The target is an EthD domain-containing protein from Streptomyces brasiliensis, and the binder is a nanobody.

Target sequence: MHIGSACELLVIFARAAEGRREEFVSWYDTVHVPEILAAFPELTEAVRYDLSDIQPHSEANPFGELAEGRPFDSVAVYRVHGSAREVWARIRTCELTRSDAFDYSNLGVLFATA

Starting nanobody: QVQLQESGGGLVQAGGSLRLSCAVSGSIVTFNVQGWYRQAPGKQREFVASIADKGDTTYRDSVKGRFTISRDNAKNTVYLQMNSLKPEDTAVYYCNAFNFNKGSGVPMPLYWGQGTQVTVSS

A model of the two together, with the target as the first chain:
Amino acid sequence: MHIGSACELLVIFARAAEGRREEFVSWYDTVHVPEILAAFPELTEAVRYDLSDIQPHSEANPFGELAEGRPFDSVAVYRVHGSAREVWARIRTCELTRSDAFDYSNLGVLFATA
Amino acid sequence: QVQLQESGGGLVQAGGSLRLSCAVSGSIVTFNVQGWYRQAPGKQREFVASIADKGDTTYRDSVKGRFTISRDNAKNTVYLQMNSLKPEDTAVYYCNAFNFNKGSGVPMPLYWGQGTQVTVSS
């Protein structure tokens, strides 16, 4: 049986509140990601990376402001069995545990499709 | 293999208390994060509480002050003490456990129990 032949990615760029990165990473990894995976079974895997301090300079790179302005310090990649757009819409309306260590004003979201 | 088994659920009157247990057995019995989740009919599974390896705890706002998560490492068991229960707490309660990998590109495995029913009557 072939379950969910379309496999997409939901990619979330995030940033800790000023001065609270250790708290943010701990909360994100131990509360936030597990809560999302529990609430949305179409999300089959998740990994959070620290975003590298060293990024390509922007002159030939369309993500230049992302690289130079450092609006994010983490990237989380969710594997989606189904539509990343649809699961993101549900995530945005879901009541999830919040943290004062998460800077909700700086969030990037990308969908990648097969 | 890793198995998590919940127990302690049941029927209780509003205002009452229950203590849930989650026993871990198998090839891995030590985890740096363990937690409790719940799912009411027709709703998504939601976070209730977690405890980290240094004893740090986190609670869903609606249960703070009423629920307490604790861990007995000698028994490989995590508890959820639920006081002042409300009908809104009615759900199947699941425990989970995992070891998170700081900065790793490897997917984080989550282990789940099969659930225990908690029913709070008014």

The site spans a helical stretch of the target from D29 to A39, a strand from E45 to Y49, and nearby residues including F40, E95 and T97. Numbering runs sequentially along each chain, not by an antibody scheme.

Every structure and binding effect here is computed rather than measured. All mutations are in the nanobody, and each mutant is compared with the reference, the best design so far.

Would F100I, in CDR3, weaken or strengthen the nanobody's hold on the target?

Prediction: Neither, so the reference stays. Isoleucine rests against target D29 and T30 just as phenylalanine does, suggesting that this contact needs no aromatic ring.

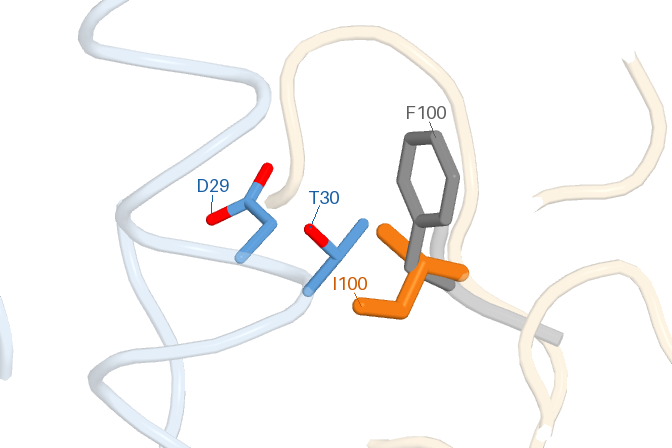
F100I beside target D29 and T30, with the old side chain gray, the new one orange and target residues blue. In every panel, a dashed line is a polar contact in that particular model; the text goes by what most predictions agree on, which may be fewer bonds.

Do S50D, G105W and L110F together reduce affinity?

Prediction: Yes, and they are dropped. In the reference, CDR2's S50 grazes target T30 and V31, while in CDR3 the G105 backbone hydrogen-bonds to target Y49 and L110 lies against target P34 and L37. The mutant cannot be placed with confidence, so the cause is uncertain, though tryptophan may be too bulky for a glycine's spot.

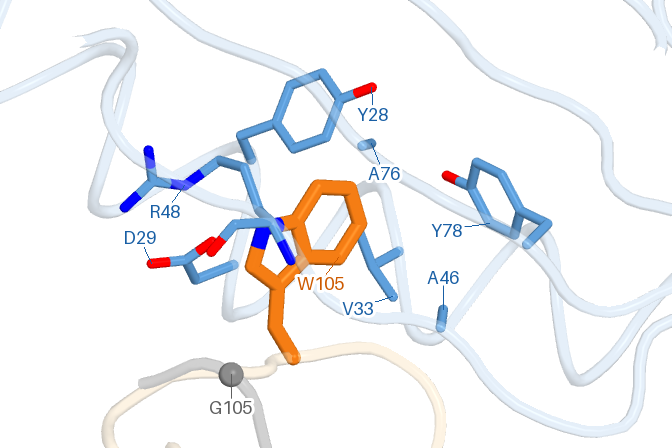
G105W laid onto the reference's pose, near target residues including D29, V33, A46 and R48.

What is the net effect of S104F, in CDR3?

Prediction: Essentially none, and the reference stays. Serine only brushes target R48 and Y49, and phenylalanine finds no lasting contact to make use of its ring.

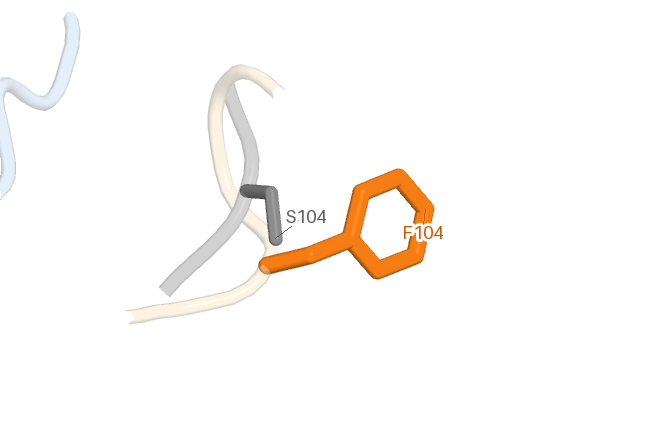
S104F, with no target residue close enough to draw.

Which way does binding move with S50L?

Prediction: Upward, making this the new reference. Leucine settles against target T30 and V31, which serine hardly reaches. The added nonpolar contact plausibly helps in this version of the nanobody.

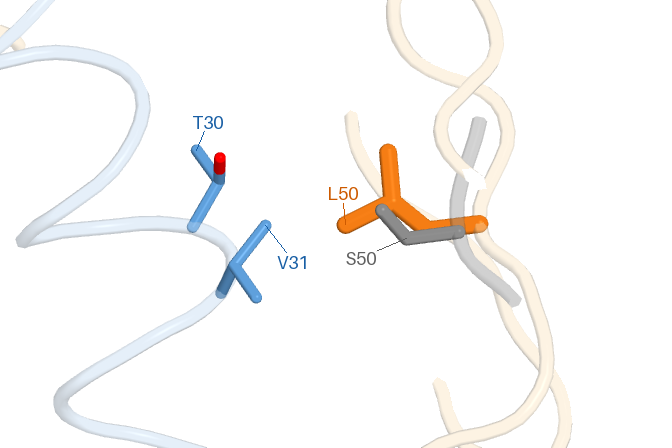
S50L beside target T30 and V31.

Claim: M108Y with L110M, both in CDR3, beats the reference. Agree or disagree?

Prediction: Agree, and both carry forward. M108 only skims target D29 and A46, whereas tyrosine lies against target D29, V33 and L37 and hydrogen-bonds to the D29 backbone. M110 keeps leucine's contacts with target P34 and L37. Tyrosine looks like the main contributor, but it is not tested alone.

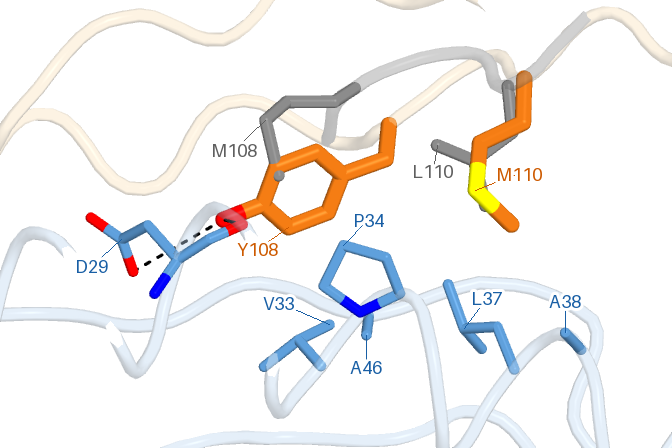
M108Y and L110M among target D29, V33, P34 and L37.

Would D56I, P107R and P109N together give a weaker binder or a stronger one?

Prediction: A stronger one, and all three join the reference. In CDR3, P107 simply rests on target E45 and V47, while arginine keeps the V47 contact and forms a salt bridge with E45. The binder's V106 gains a backbone-to-backbone hydrogen bond with target R48, though Y108 loses its bond to the target D29 backbone. Positions 56 and 109 make no stable contact before or after, which points to arginine without isolating it.

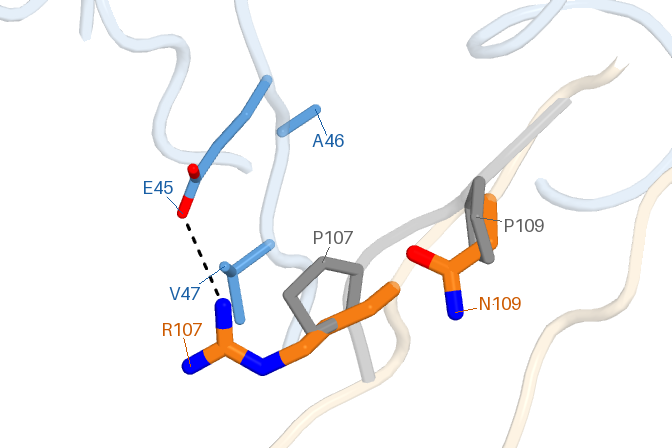
P107R and P109N, with target E45, A46 and V47.

Does pairing R107K with Y108N reduce affinity?

Prediction: Yes, sharply, so both are dropped. Lysine keeps the positive charge but loses the salt bridge to target E45 and only grazes target A46. Y108, here hydrogen-bonded to target D29, covers a patch including target V33, P34 and L37, of which the smaller asparagine reaches only L37. Either loss could matter.

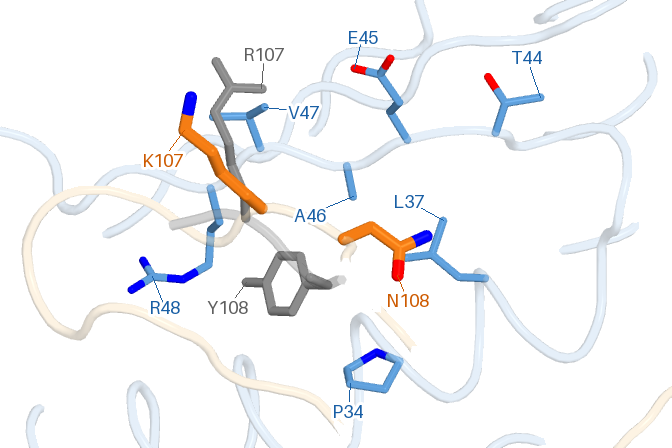
R107K and Y108N near target P34, L37, E45 and V47.

What is the net effect of R107N alone?

Prediction: A loss, so arginine stays. Short, neutral asparagine gives up the salt bridge to target E45 and only brushes target A46 and V47. Arginine's reach and charge both seem useful against this strand.

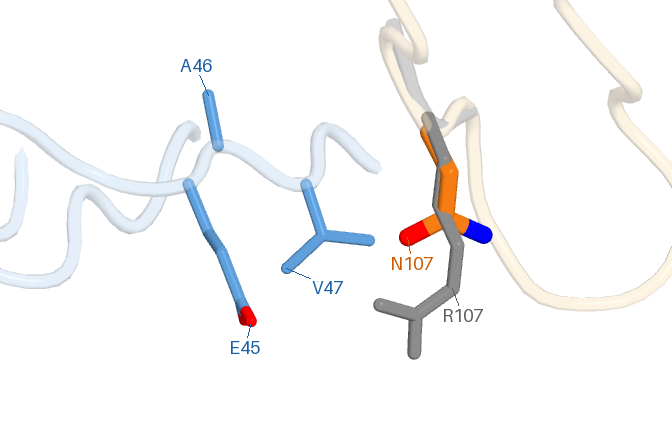
R107N beside target E45, A46 and V47.

Which way does binding move with L50S?

Prediction: Upward, and serine returns to the reference. Close contact with target T30 and V31 fades, while the binder's framework Q44 gains a hydrogen bond to the target A39 backbone. Each direction of this swap has now come out ahead, so the preference may depend on the intervening mutations. Local contacts do not explain it.

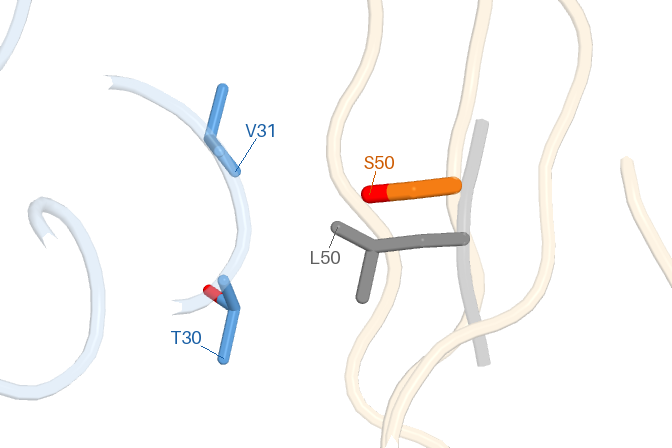
L50S beside target T30 and V31.

Claim: K54G, in CDR2, beats the reference. Agree or disagree?

Prediction: Disagree; it is about equal and is not kept. Neither residue holds a contact with the target, so removing the lysine side chain probably costs the interface little.

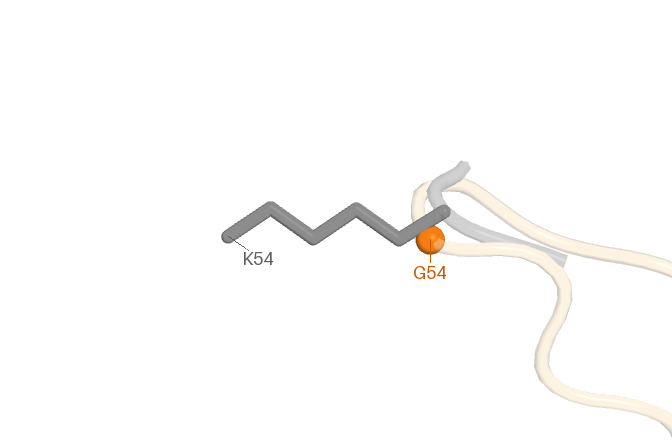
K54G, with no target residue close enough to draw.

With F98Y, F100V and M110Y, all in CDR3, would the nanobody bind less tightly or more?

Prediction: Much less tightly, and none is kept. Y98 trades phenylalanine's packing against target T30 for a hydrogen bond to its backbone. V100 loses T30 and scarcely reaches target D29, and Y110 keeps target L37 but loses P34. Thinner coverage of the helix may outweigh the new bond.

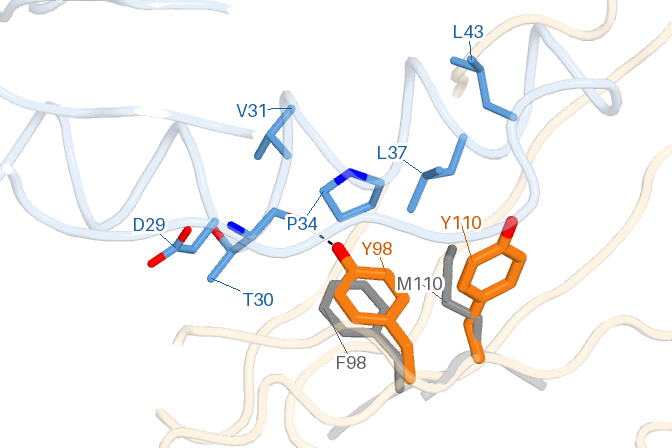
F98Y and M110Y near target T30, P34 and L37.

Do T58S, F98Y and F100G together reduce affinity?

Prediction: Yes, so the reference stands. Y98 again bonds to the target T30 backbone, but CDR2's S58 loosens its hold on target V31, and G100 has no side chain to cover target D29 and T30. The binder's V106 also loses its bond to target R48. Lost packing is a likely cause, though no single mutation can be blamed.

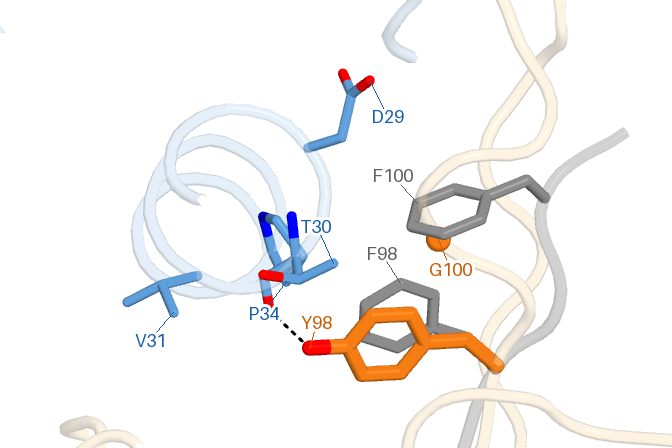
F98Y and F100G near target D29, T30, V31 and P34.

What is the net effect of S104G, R107D and Y108F?

Prediction: A large loss, and all are dropped. Aspartate brings a negative charge where arginine pairs with acidic target E45, and that salt bridge disappears, as does the one between binder R60 and target E95. F108 keeps tyrosine's packing without its hydrogen bond to target D29, and position 104 stays peripheral. The charge reversal is the leading suspect.

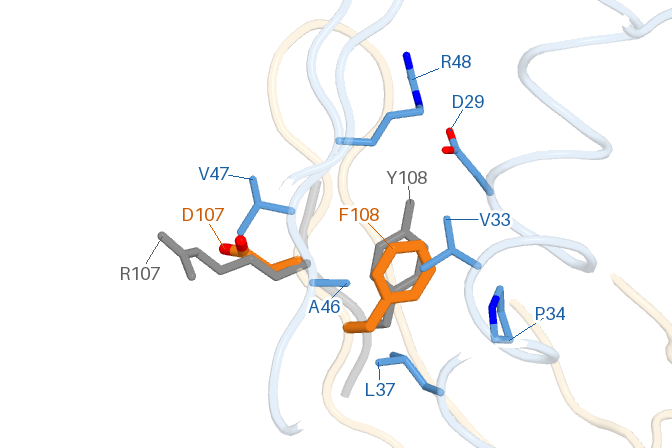
R107D and Y108F near target D29, V33, A46 and V47.

Which way does binding move with F98L, F100I and S104R?

Prediction: Upward, and all three enter the reference. L98 keeps target P34 but releases T30, I100 still covers target D29 and T30, and R104, like serine, only skims target V47 and Y49. With no contact gained, the reason for the improvement is unclear.

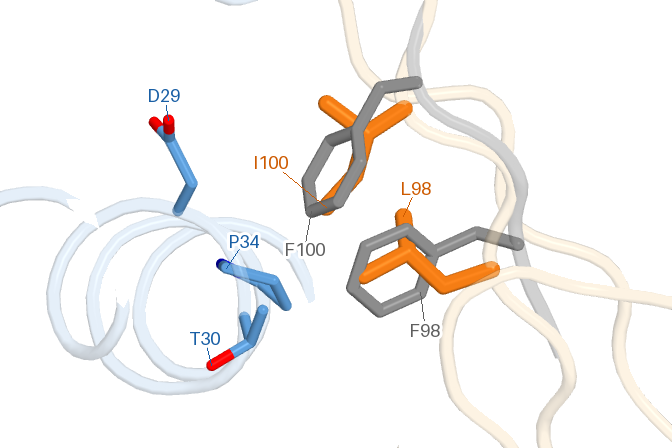
F98L and F100I beside target D29, T30 and P34.

Claim: D53S, K102R and Y108F together beat the reference. Agree or disagree?

Prediction: Disagree; they come out about level and are not kept. F108 again retains packing but loses the hydrogen bond to target D29. In CDR3, R102 forms a salt bridge with D29 that lysine lacks, yet also approaches the positive target R48. These effects may cancel, while CDR2 position 53 stays out of contact.

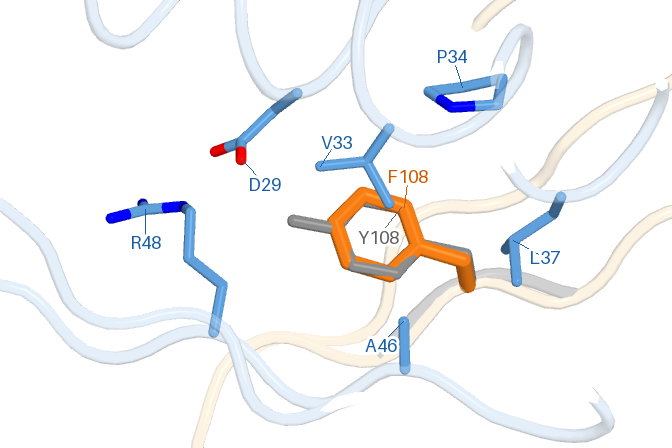
Y108F among target D29, V33, P34, A46 and R48.

Would T57A, T58V and R104S loosen or tighten the nanobody's grip on the target?

Prediction: Neither, so the reference stays. In CDR2, valine matches threonine's shape and keeps its contact with target V31, and position 57 has no stable contact either way. Position 104 remains marginal, hinting that arginine there adds little.

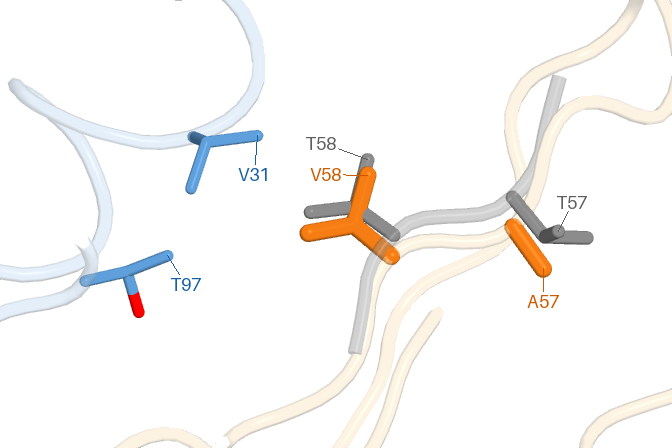
T57A and T58V, with target V31 and T97.

Do G105T and V106P, in CDR3, reduce affinity?

Prediction: Yes, and both are dropped. P106 shifts onto target Y49, losing valine's packing and backbone hydrogen bond with target R48. T105 loses glycine's light touch on the strand, and binder R107 slips off target V47. Proline has no backbone NH and threonine is less flexible than glycine, so either could disturb the loop's fit.

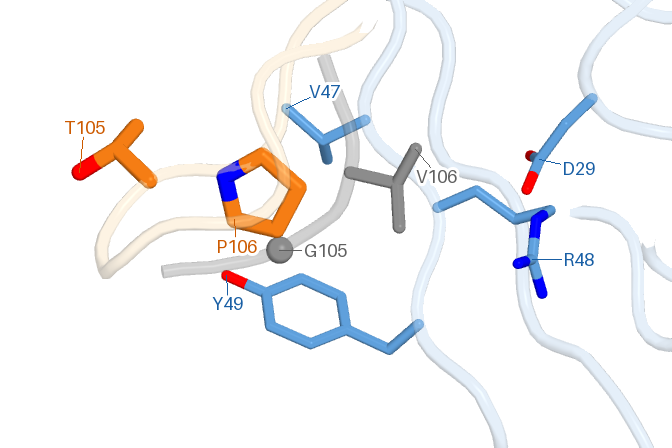
G105T and V106P near target V47, R48 and Y49.

What is the net effect of L98V?

Prediction: Essentially none, and leucine stays. Valine still rests on target P34, so a smaller nonpolar group seems sufficient. The binder's framework Y37 gains a hydrogen bond to the target E35 backbone without a clear benefit.

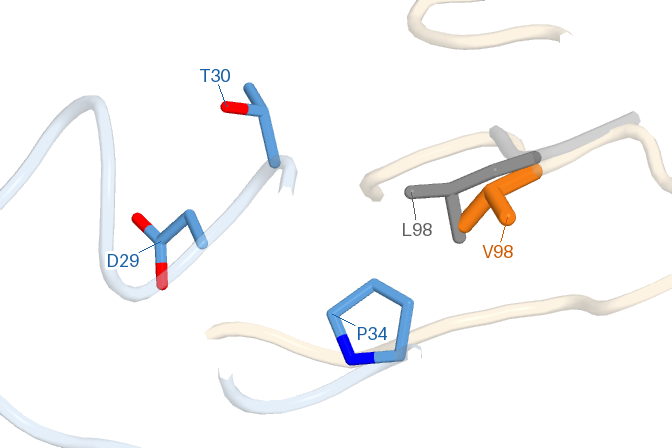
L98V near target D29, T30 and P34.

The best design overall carries D56I, F98L, F100I, S104R, P107R, M108Y, P109N and L110M. It is predicted to bind far better than the start, with a confidently modelled interface.

Final nanobody: QVQLQESGGGLVQAGGSLRLSCAVSGSIVTFNVQGWYRQAPGKQREFVASIADKGITTYRDSVKGRFTISRDNAKNTVYLQMNSLKPEDTAVYYCNALNINKGRGVRYNMYWGQGTQVTVSS

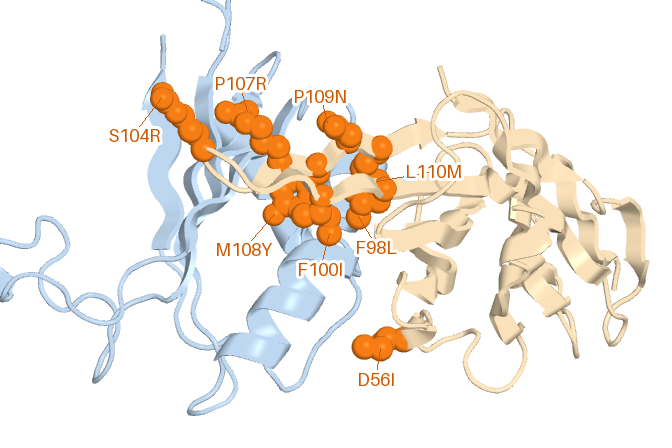
The final complex, with the target pale blue, the binder pale orange and side chains that differ from the start as orange spheres.

The predictions favor a CDR3 that holds the target's helix and strand at once. On the strand, they favor arginine at binder position 107, paired with target E45, and a backbone at 106 that can bond to target R48. On the helix, they favor an aromatic ring at binder 108 over target D29 and V33, along with nonpolar side chains: leucine or valine at 98 against target P34, isoleucine or phenylalanine at 100 against target D29 and T30, and methionine or leucine at 110 against target P34 and L37.

Outside CDR3, threonine or valine at binder 58 covers target V31. The unmutated framework adds Y37, R45, F47 and W112 around target E35 and A38, and R60 pairs with target E95. The preference at binder position 50 appears to depend on context.

The predictions argue against replacing the binder's R107, especially with an acid. They also caution against shrinking 100 to valine or glycine, asparagine at 108, tyrosine at 98, larger residues at 105 or 110, and proline at 106, although these appear only in combination with other mutations.